# A minibinder against a DauR-like transcriptional regulator

The binder covered a largely hydrophobic surface formed by a helix, neighboring strands and adjoining loops of its target, a transcriptional regulator DauR-like HTH domain-containing protein. All complexes described here were modeled, and every binding outcome is a prediction drawn from them, not a measurement.

Target sequence: MTPPADEPFVTAVKPLVDAIGGELIAPDRAQGDDVVLSWEGRAVVAVRLPHLSASLDHILAELRRRHGVPLRDLDRRTKQSVVRVLEQRGAFSMRHGVETVATALGVSRFTVYNYLNRENAERAAGPGAGGPEERGGAGGA

Starting binder, 67 residues: SDEEIIEESLKEIRRLVKELGADPDKIEKKIKEEMKAFPDSEGQIKYLKQFIKILRKQVKIEKAARQ

Predicted starting complex, target first:
Amino acid sequence: MTPPADEPFVTAVKPLVDAIGGELIAPDRAQGDDVVLSWEGRAVVAVRLPHLSASLDHILAELRRRHGVPLRDLDRRTKQSVVRVLEQRGAFSMRHGVETVATALGVSRFTVYNYLNRENAERAAGPGAGGPEERGGAGGA
Amino acid sequence: SDEEIIEESLKEIRRLVKELGADPDKIEKKIKEEMKAFPDSEGQIKYLKQFIKILRKQVKIEKAARQ
């Protein structure tokens, strides 16, 4: 059940809740960790907050299933591709995202940062920069 | 004053957002856009305090997950 869209407070809070990965829930369906919000003395909406570590674990489990082997056993090029997917899925917006991904891939945090830097350099270089990873970071054309 | 309360509320929101690993500049921009929907400073302060309630709960959840 969705909260009423015509409440000005609910309308104003929705973009912010969405930005932090939360979900709006009817106030009478609020559960333990949900935050019930009151406006003018009335419960108008509840917010279900993500458990960000659990959400990242779900994404990592999905990637493991897709590749068919533990992520730590992937070759370097494939690990770089996984880091790109994780960045696109928001994994590195969390304080612990880099550490969690590093552990799952079996690499150092420094290596994850290097993969992120290589991925960004490839995107900035645009189409036609189709290098193997040995030259991927140097695609200035 | 109400202006000072708003400023302190925005500071707290930025601190909590940064602790969550999100971009405080982006969140503050969204907040300032949405605050325009409230006709006076009292409504704006109530709105900001509700969002602080949300952020504090999220920080608590994340700290518990790290423990």

The binder's second helix and the following loop lay against the target helix spanning Phe9 to Ile20. Its third helix touched both that helix and the target strands, reaching the target loop around Leu49. Each round introduced mutations into the incumbent, the best binder so far. Below, residues belong to the binder unless labeled as the target's.

## The aromatic patch and the strand face

In round 1, Phe38Tyr + Lys53Arg underperformed the starting design by a wide margin in silico. Phe38 had rested against target Phe9, Ala12 and Trp39, while Lys53 had hydrogen-bonded to the backbone of target Val36. The variant could not be placed reliably, and the roles of the added hydroxyl and the bulkier cation could not be separated.

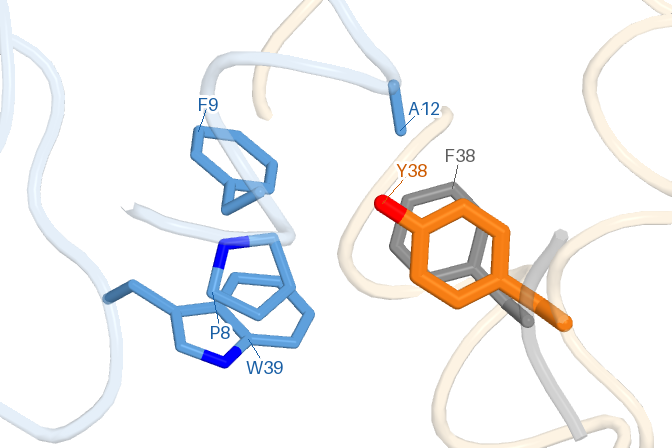
Phe38Tyr is shown with the old side chain in gray, the new one in orange, and target Pro8, Phe9, Ala12 and Trp39 in blue. These views use one predicted model apiece and draw its polar contacts as dashes; the text follows the consensus of the predictions, so the two can differ.

Ile54Ser, in round 2, was predicted to impair binding severely. Ile54 had packed against target Leu37 and Val47, and no dependable binding mode emerged with serine. A small polar side chain probably left these hydrophobic strand residues poorly covered.

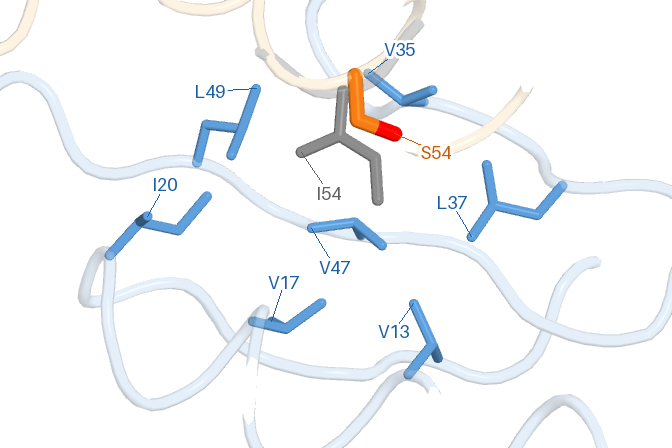
Ile54Ser is overlaid on the earlier pose, near target Val35, Leu37, Val47 and Leu49.

Round 3 tested Glu34Gln + Arg66Leu, which left predicted binding about the same and was not retained. Gln34 kept glutamate's contacts with target Ala12 and Pro15, suggesting that the charge was dispensable. Leu66 reached target Arg95, where arginine had no stable partner, without net benefit.

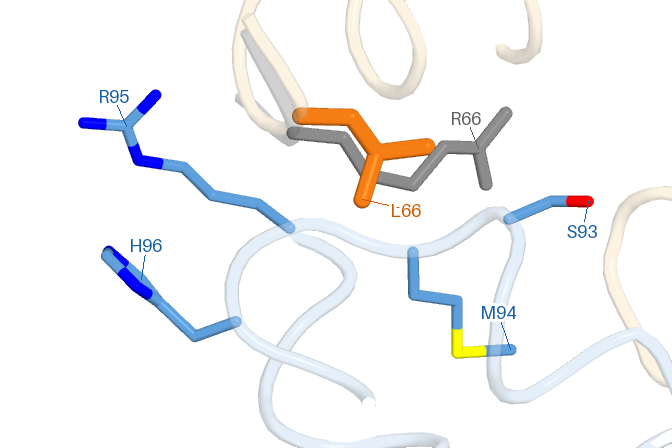
Arg66Leu appears beside target Ser93, Met94, Arg95 and His96, with the old binder overlaid on the new pose.

The calculation strongly disfavored Phe38Ile + Lys57Glu in round 4, and the variant's placement was uncertain. Lys57 had formed a salt bridge with target Asp33, which glutamate would be expected to repel. Losing the Phe38 ring beside target Phe9 and Trp39 was another plausible cause.

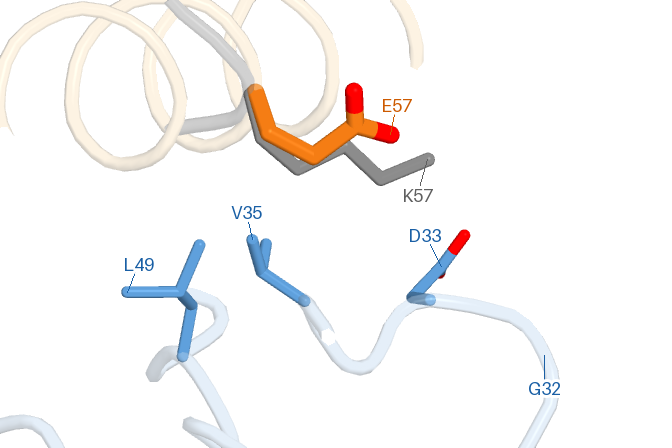
Lys57Glu is superimposed on the earlier pose, with target Asp33, Val35 and Leu49.

## The edge of the target helix

For Glu19Asp + Glu34Trp in round 5, the predicted effect was negative. Glu19 had no persistent contact, whereas Glu34 had lain against target Ala12 and Pro15. The large indole may have fitted poorly there, although the paired mutation and the lack of a reliable complex left this unresolved.

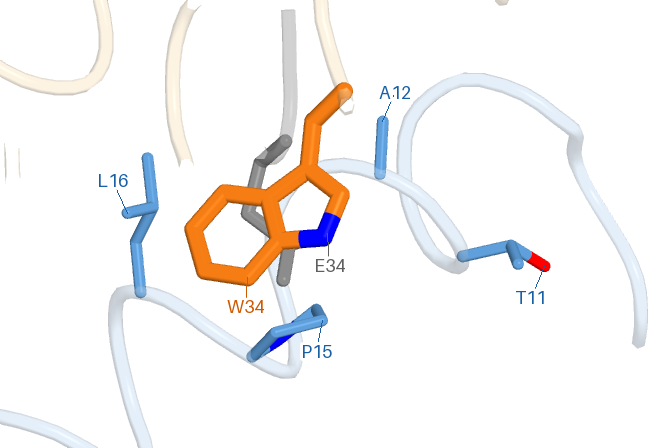
Glu34Trp is shown with target Thr11, Ala12, Pro15 and Leu16.

Glu34Met alone underperformed in silico in round 6. The binder shifted, and Met34 touched target Ala12 but no longer target Pro15. Since glutamine had been tolerated, the position appeared to prefer a polar tip to a hydrophobic chain of similar length.

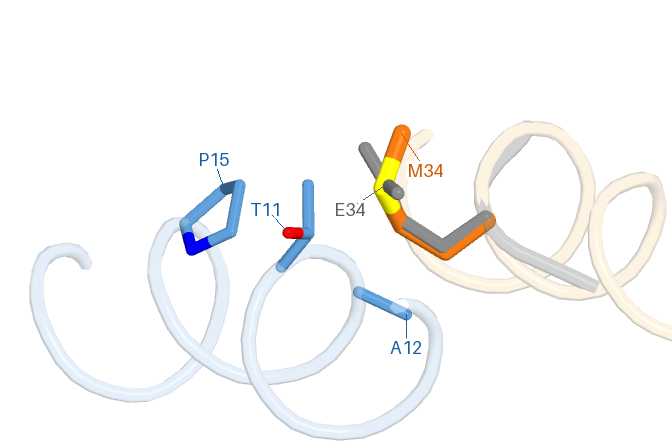
Glu34Met appears near target Thr11, Ala12 and Pro15, with the old binder aligned to the new pose.

## The loop around target Leu49

Round 7 introduced Gln58Ile, with a strongly negative predicted effect. Gln58, on the third helix, had contacted target Leu49 and Pro50, and the variant found no well-defined position. A short, branched side chain may have lacked the reach or flexibility this site required.

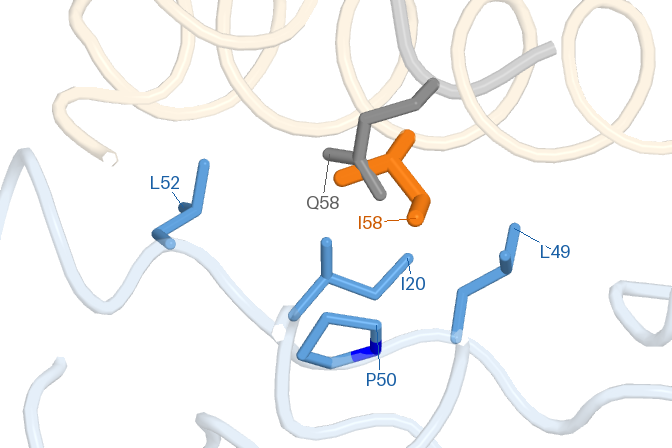
Gln58Ile is shown among target Ile20, Leu49, Pro50 and Leu52.

Round 8 introduced Gln58Lys, which was predicted to improve binding and became the incumbent. Lys58 kept the contact with target Leu49 and exchanged target Pro50 for target Ile20, while Ile54 also gained target Leu49. Lysine's long methylene chain plausibly bridged the target's helix and loop, acting as a hydrophobic surface despite its charged end.

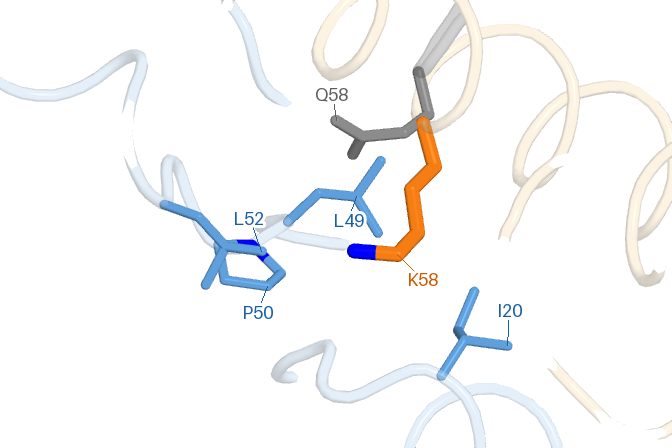
Gln58Lys is shown among target Ile20, Leu49, Pro50 and Leu52.

Lys53Asn + Lys58Arg was heavily disfavored by the calculation in round 9, and no trustworthy complex resulted. Asparagine may have been too short to preserve the packing on target Val35 and the backbone hydrogen bond to target Val36. Alternatively, arginine's broad tip may have fitted badly between target Ile20 and Leu49.

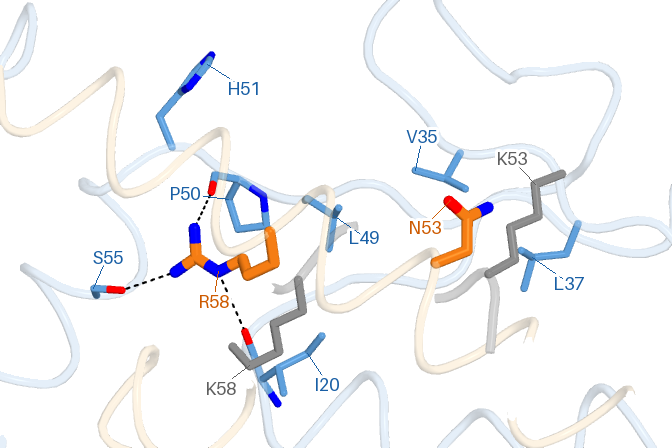
Lys53Asn + Lys58Arg is drawn with target residues including Ile20, Val35, Leu37 and Leu49.

## The face and end of the target helix

In round 10, Ala22Met + Tyr47Leu outperformed the incumbent in silico, and both mutations were carried forward. Met22 reached from a loop to target Ile20, where alanine had made no lasting contact. On the third helix, Leu47 retained target Phe9 and Ala12 but gave up tyrosine's contacts with target Val13, Leu16 and Trp39 and its hydrogen bond to the target Ala12 backbone.

Elsewhere, Phe38 gained target Pro8, Glu34 replaced Lys30 against target Leu16, and Lys58 hydrogen-bonded to the target Pro50 backbone. The smaller leucine may have let its neighbors settle more closely, but neither mutation was tested alone.

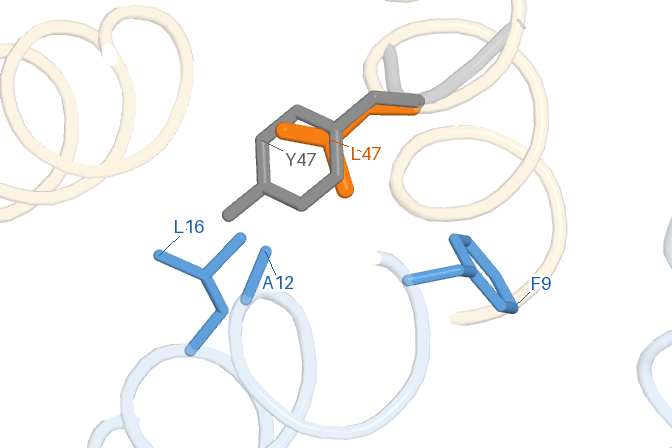
Tyr47Leu faces target Phe9, Ala12 and Leu16, with the old binder overlaid on the new pose.

Phe51Tyr + Lys57Leu, in round 11, was predicted to impair binding. In a shifted complex, Tyr51 hydrogen-bonded to the target Ala12 backbone but left target Ile20, and Leu57 lost the salt bridge to target Asp33. Ile31 and Glu34 also withdrew from target Leu16. New contacts, including Leu55 with target Leu16, apparently did not compensate.

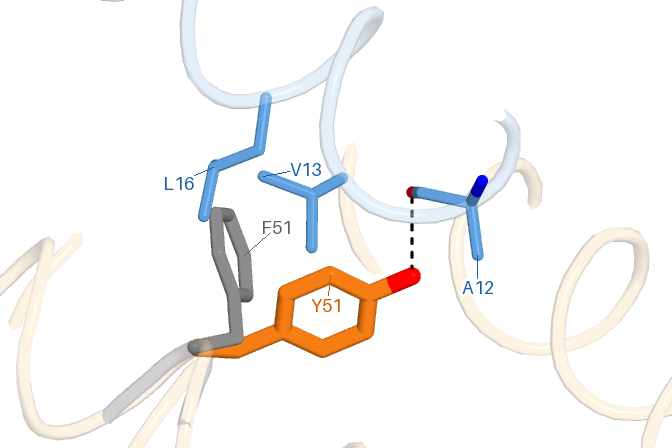
Phe51Tyr appears beside target Ala12, Val13 and Leu16, with the old binder aligned to the new pose.

The predicted effect of Met22Gln + Glu62His in round 12 was neutral, so the incumbent stayed. Gln22 still touched target Ile20 and added a hydrogen bond to the target Ala19 backbone. His62 met target Met94 instead of target His51 and Leu52. These exchanges either balanced or mattered little.

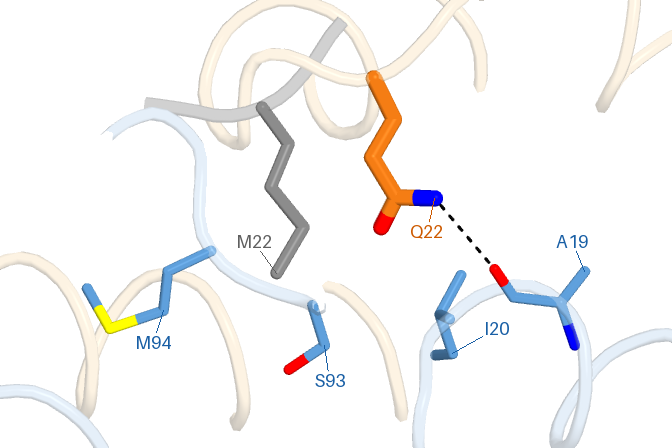
Met22Gln is shown with target Ala19, Ile20, Ser93 and Met94.

In round 13, Met22Glu + Ile31Leu roughly matched the incumbent in silico and was not adopted. Glu22 lost target Ile20 and only grazed target Ala19, while Leu31 covered target Leu16 as isoleucine had. Ile27 gained target Ala19. The methionine contact therefore seemed replaceable.

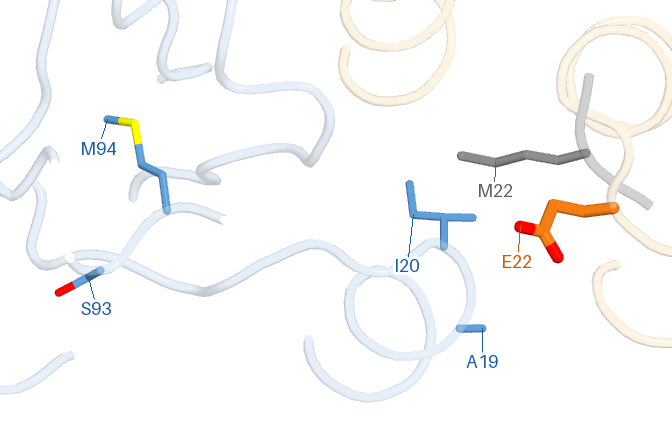
Met22Glu is shown with target Ala19, Ile20, Ser93 and Met94.

## The hydrophobic center and its rim

Ile54Glu + Ile61Leu was predicted to impair binding greatly in round 14, and the modeled placement was unreliable. Ile54 had sat against target Leu37, Val47 and Leu49, and Ile61 against target Leu49 and His51. The cost of burying a carboxylate would fit the earlier serine result, although Leu61 may have contributed.

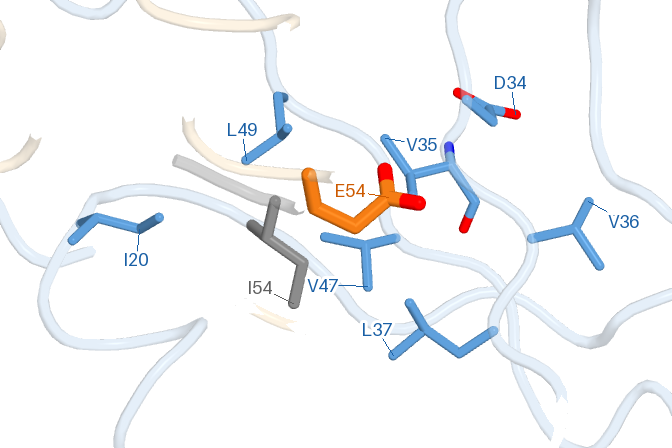
Ile54Glu is overlaid on the earlier pose, near target Ile20, Val35, Leu37, Val47 and Leu49.

The calculation was indifferent to Met22Gly + Glu34Gln in round 15, leaving the incumbent in place. Gly22 had no stable contact, while Gln34 preserved those with target Ala12, Pro15 and Leu16. Tolerance of glycine hinted, without proving it, that the gain in round 10 owed more to Leu47 than to Met22.

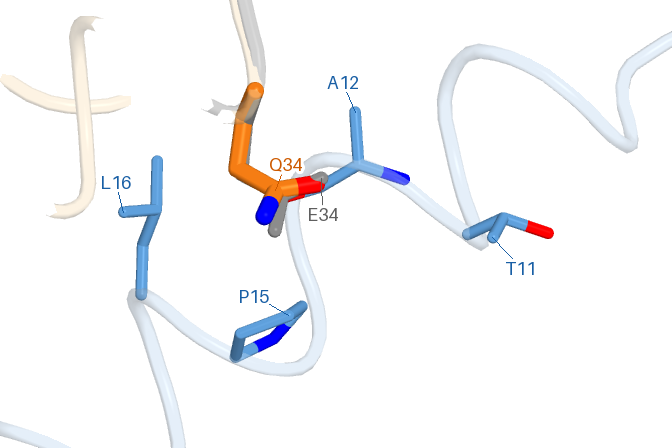
Glu34Gln lies by target Ala12, Pro15 and Leu16, with the old binder superimposed on the new pose.

In round 16, Ile54Val + Glu62His was favored by the calculation and became the incumbent. Val54 kept target Leu37, Val47 and Leu49, consistent with a need for hydrophobic character there. His62 lost glutamate's contacts with target His51 and Leu52, and Lys58 gained a hydrogen bond to the target Ile20 backbone. That bond had also appeared in variants that brought no improvement, so the contacts did not clearly explain the gain or assign it to either mutation.

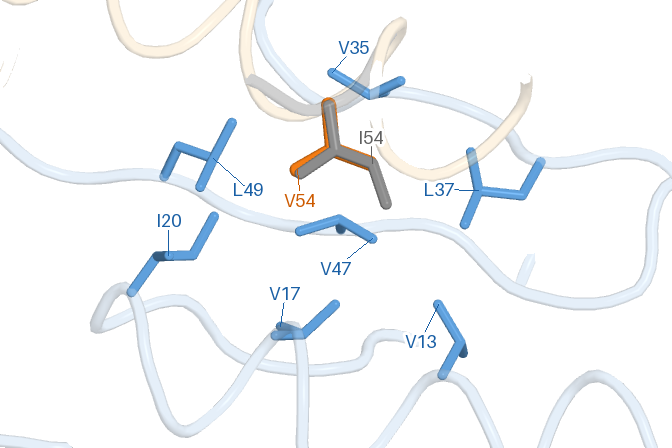
Ile54Val is drawn among target residues including Ile20, Leu37, Val47 and Leu49.

Arg66Asn made no appreciable difference to predicted binding in round 17 and was not kept. Neither side chain engaged the target consistently from this position near the binder's C-terminus.

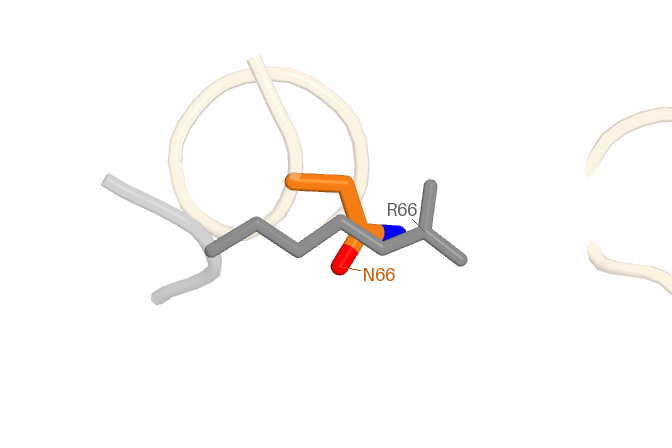
Arg66Asn is shown with no target residue close enough to be drawn.

In round 18, Glu34Asn + Phe51Ile underperformed the incumbent in silico. The shorter Asn34 hydrogen-bonded to the target Ala12 backbone but lost target Pro15 and Leu16, and Ile51 no longer reached target Ile20. Lys30 and Ile31 also lost their contacts, while Leu55 moved from target Ile20 to target Leu16. Thinner coverage of the target helix was a likely cause.

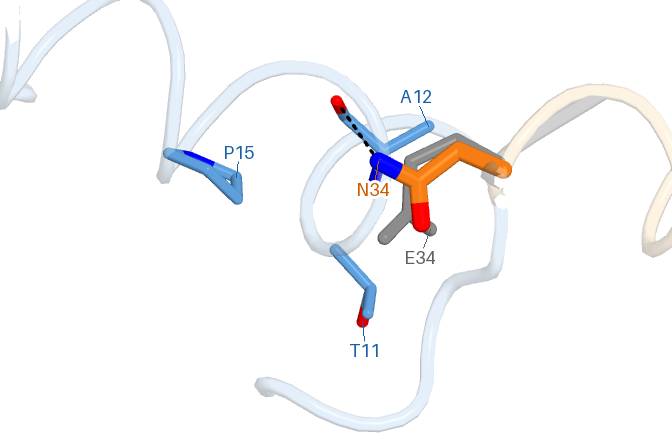
Glu34Asn appears near target Thr11, Ala12 and Pro15, with the old binder overlaid on the new pose.

## The whole interface

The best design was that of round 16, carrying Ala22Met + Tyr47Leu + Ile54Val + Gln58Lys + Glu62His. It far outperformed the starting binder in silico, and its interface was modeled with confidence.

Final binder: SDEEIIEESLKEIRRLVKELGMDPDKIEKKIKEEMKAFPDSEGQIKLLKQFIKVLRKKVKIHKAARQ

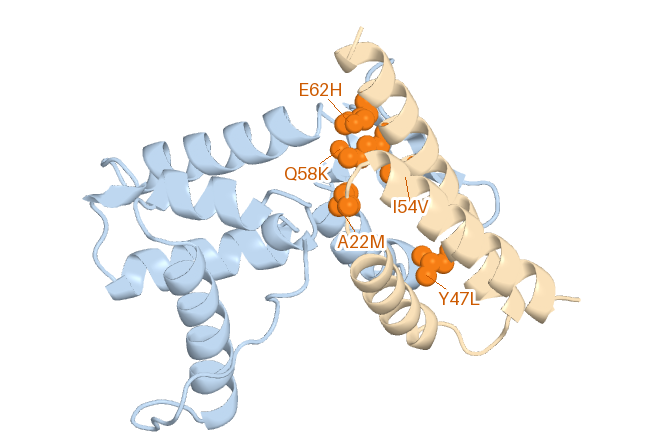
The final complex is shown with the target in pale blue, the binder in pale orange, and side chains that differ from the start as orange spheres.

The predictions favored a hydrophobic center: valine or isoleucine at position 54 against target Leu37, Val47 and Leu49, Phe51 over target Leu16 and Ile20, and Leu47 and Phe38 around target Phe9 and Ala12. Around it, they favored long side chains with polar ends. These were Lys58 between target Ile20 and Leu49, Lys57 beside target Asp33, Lys53 at the target strand backbone, and glutamate or glutamine at position 34 reaching target Pro15. Support for positions 38, 47, 51, 53 and 57 came only from paired mutations, while positions 22 and 66 tolerated varied chemistry.

The calculation disfavored polar or charged residues at position 54, isoleucine at 58, and hydrophobic or shortened side chains at 34. It also disfavored every pair that replaced Phe38, Phe51, Lys53 or Lys57. An added hydrogen bond did not reliably improve predicted binding, particularly when it came at the expense of packing along the target helix.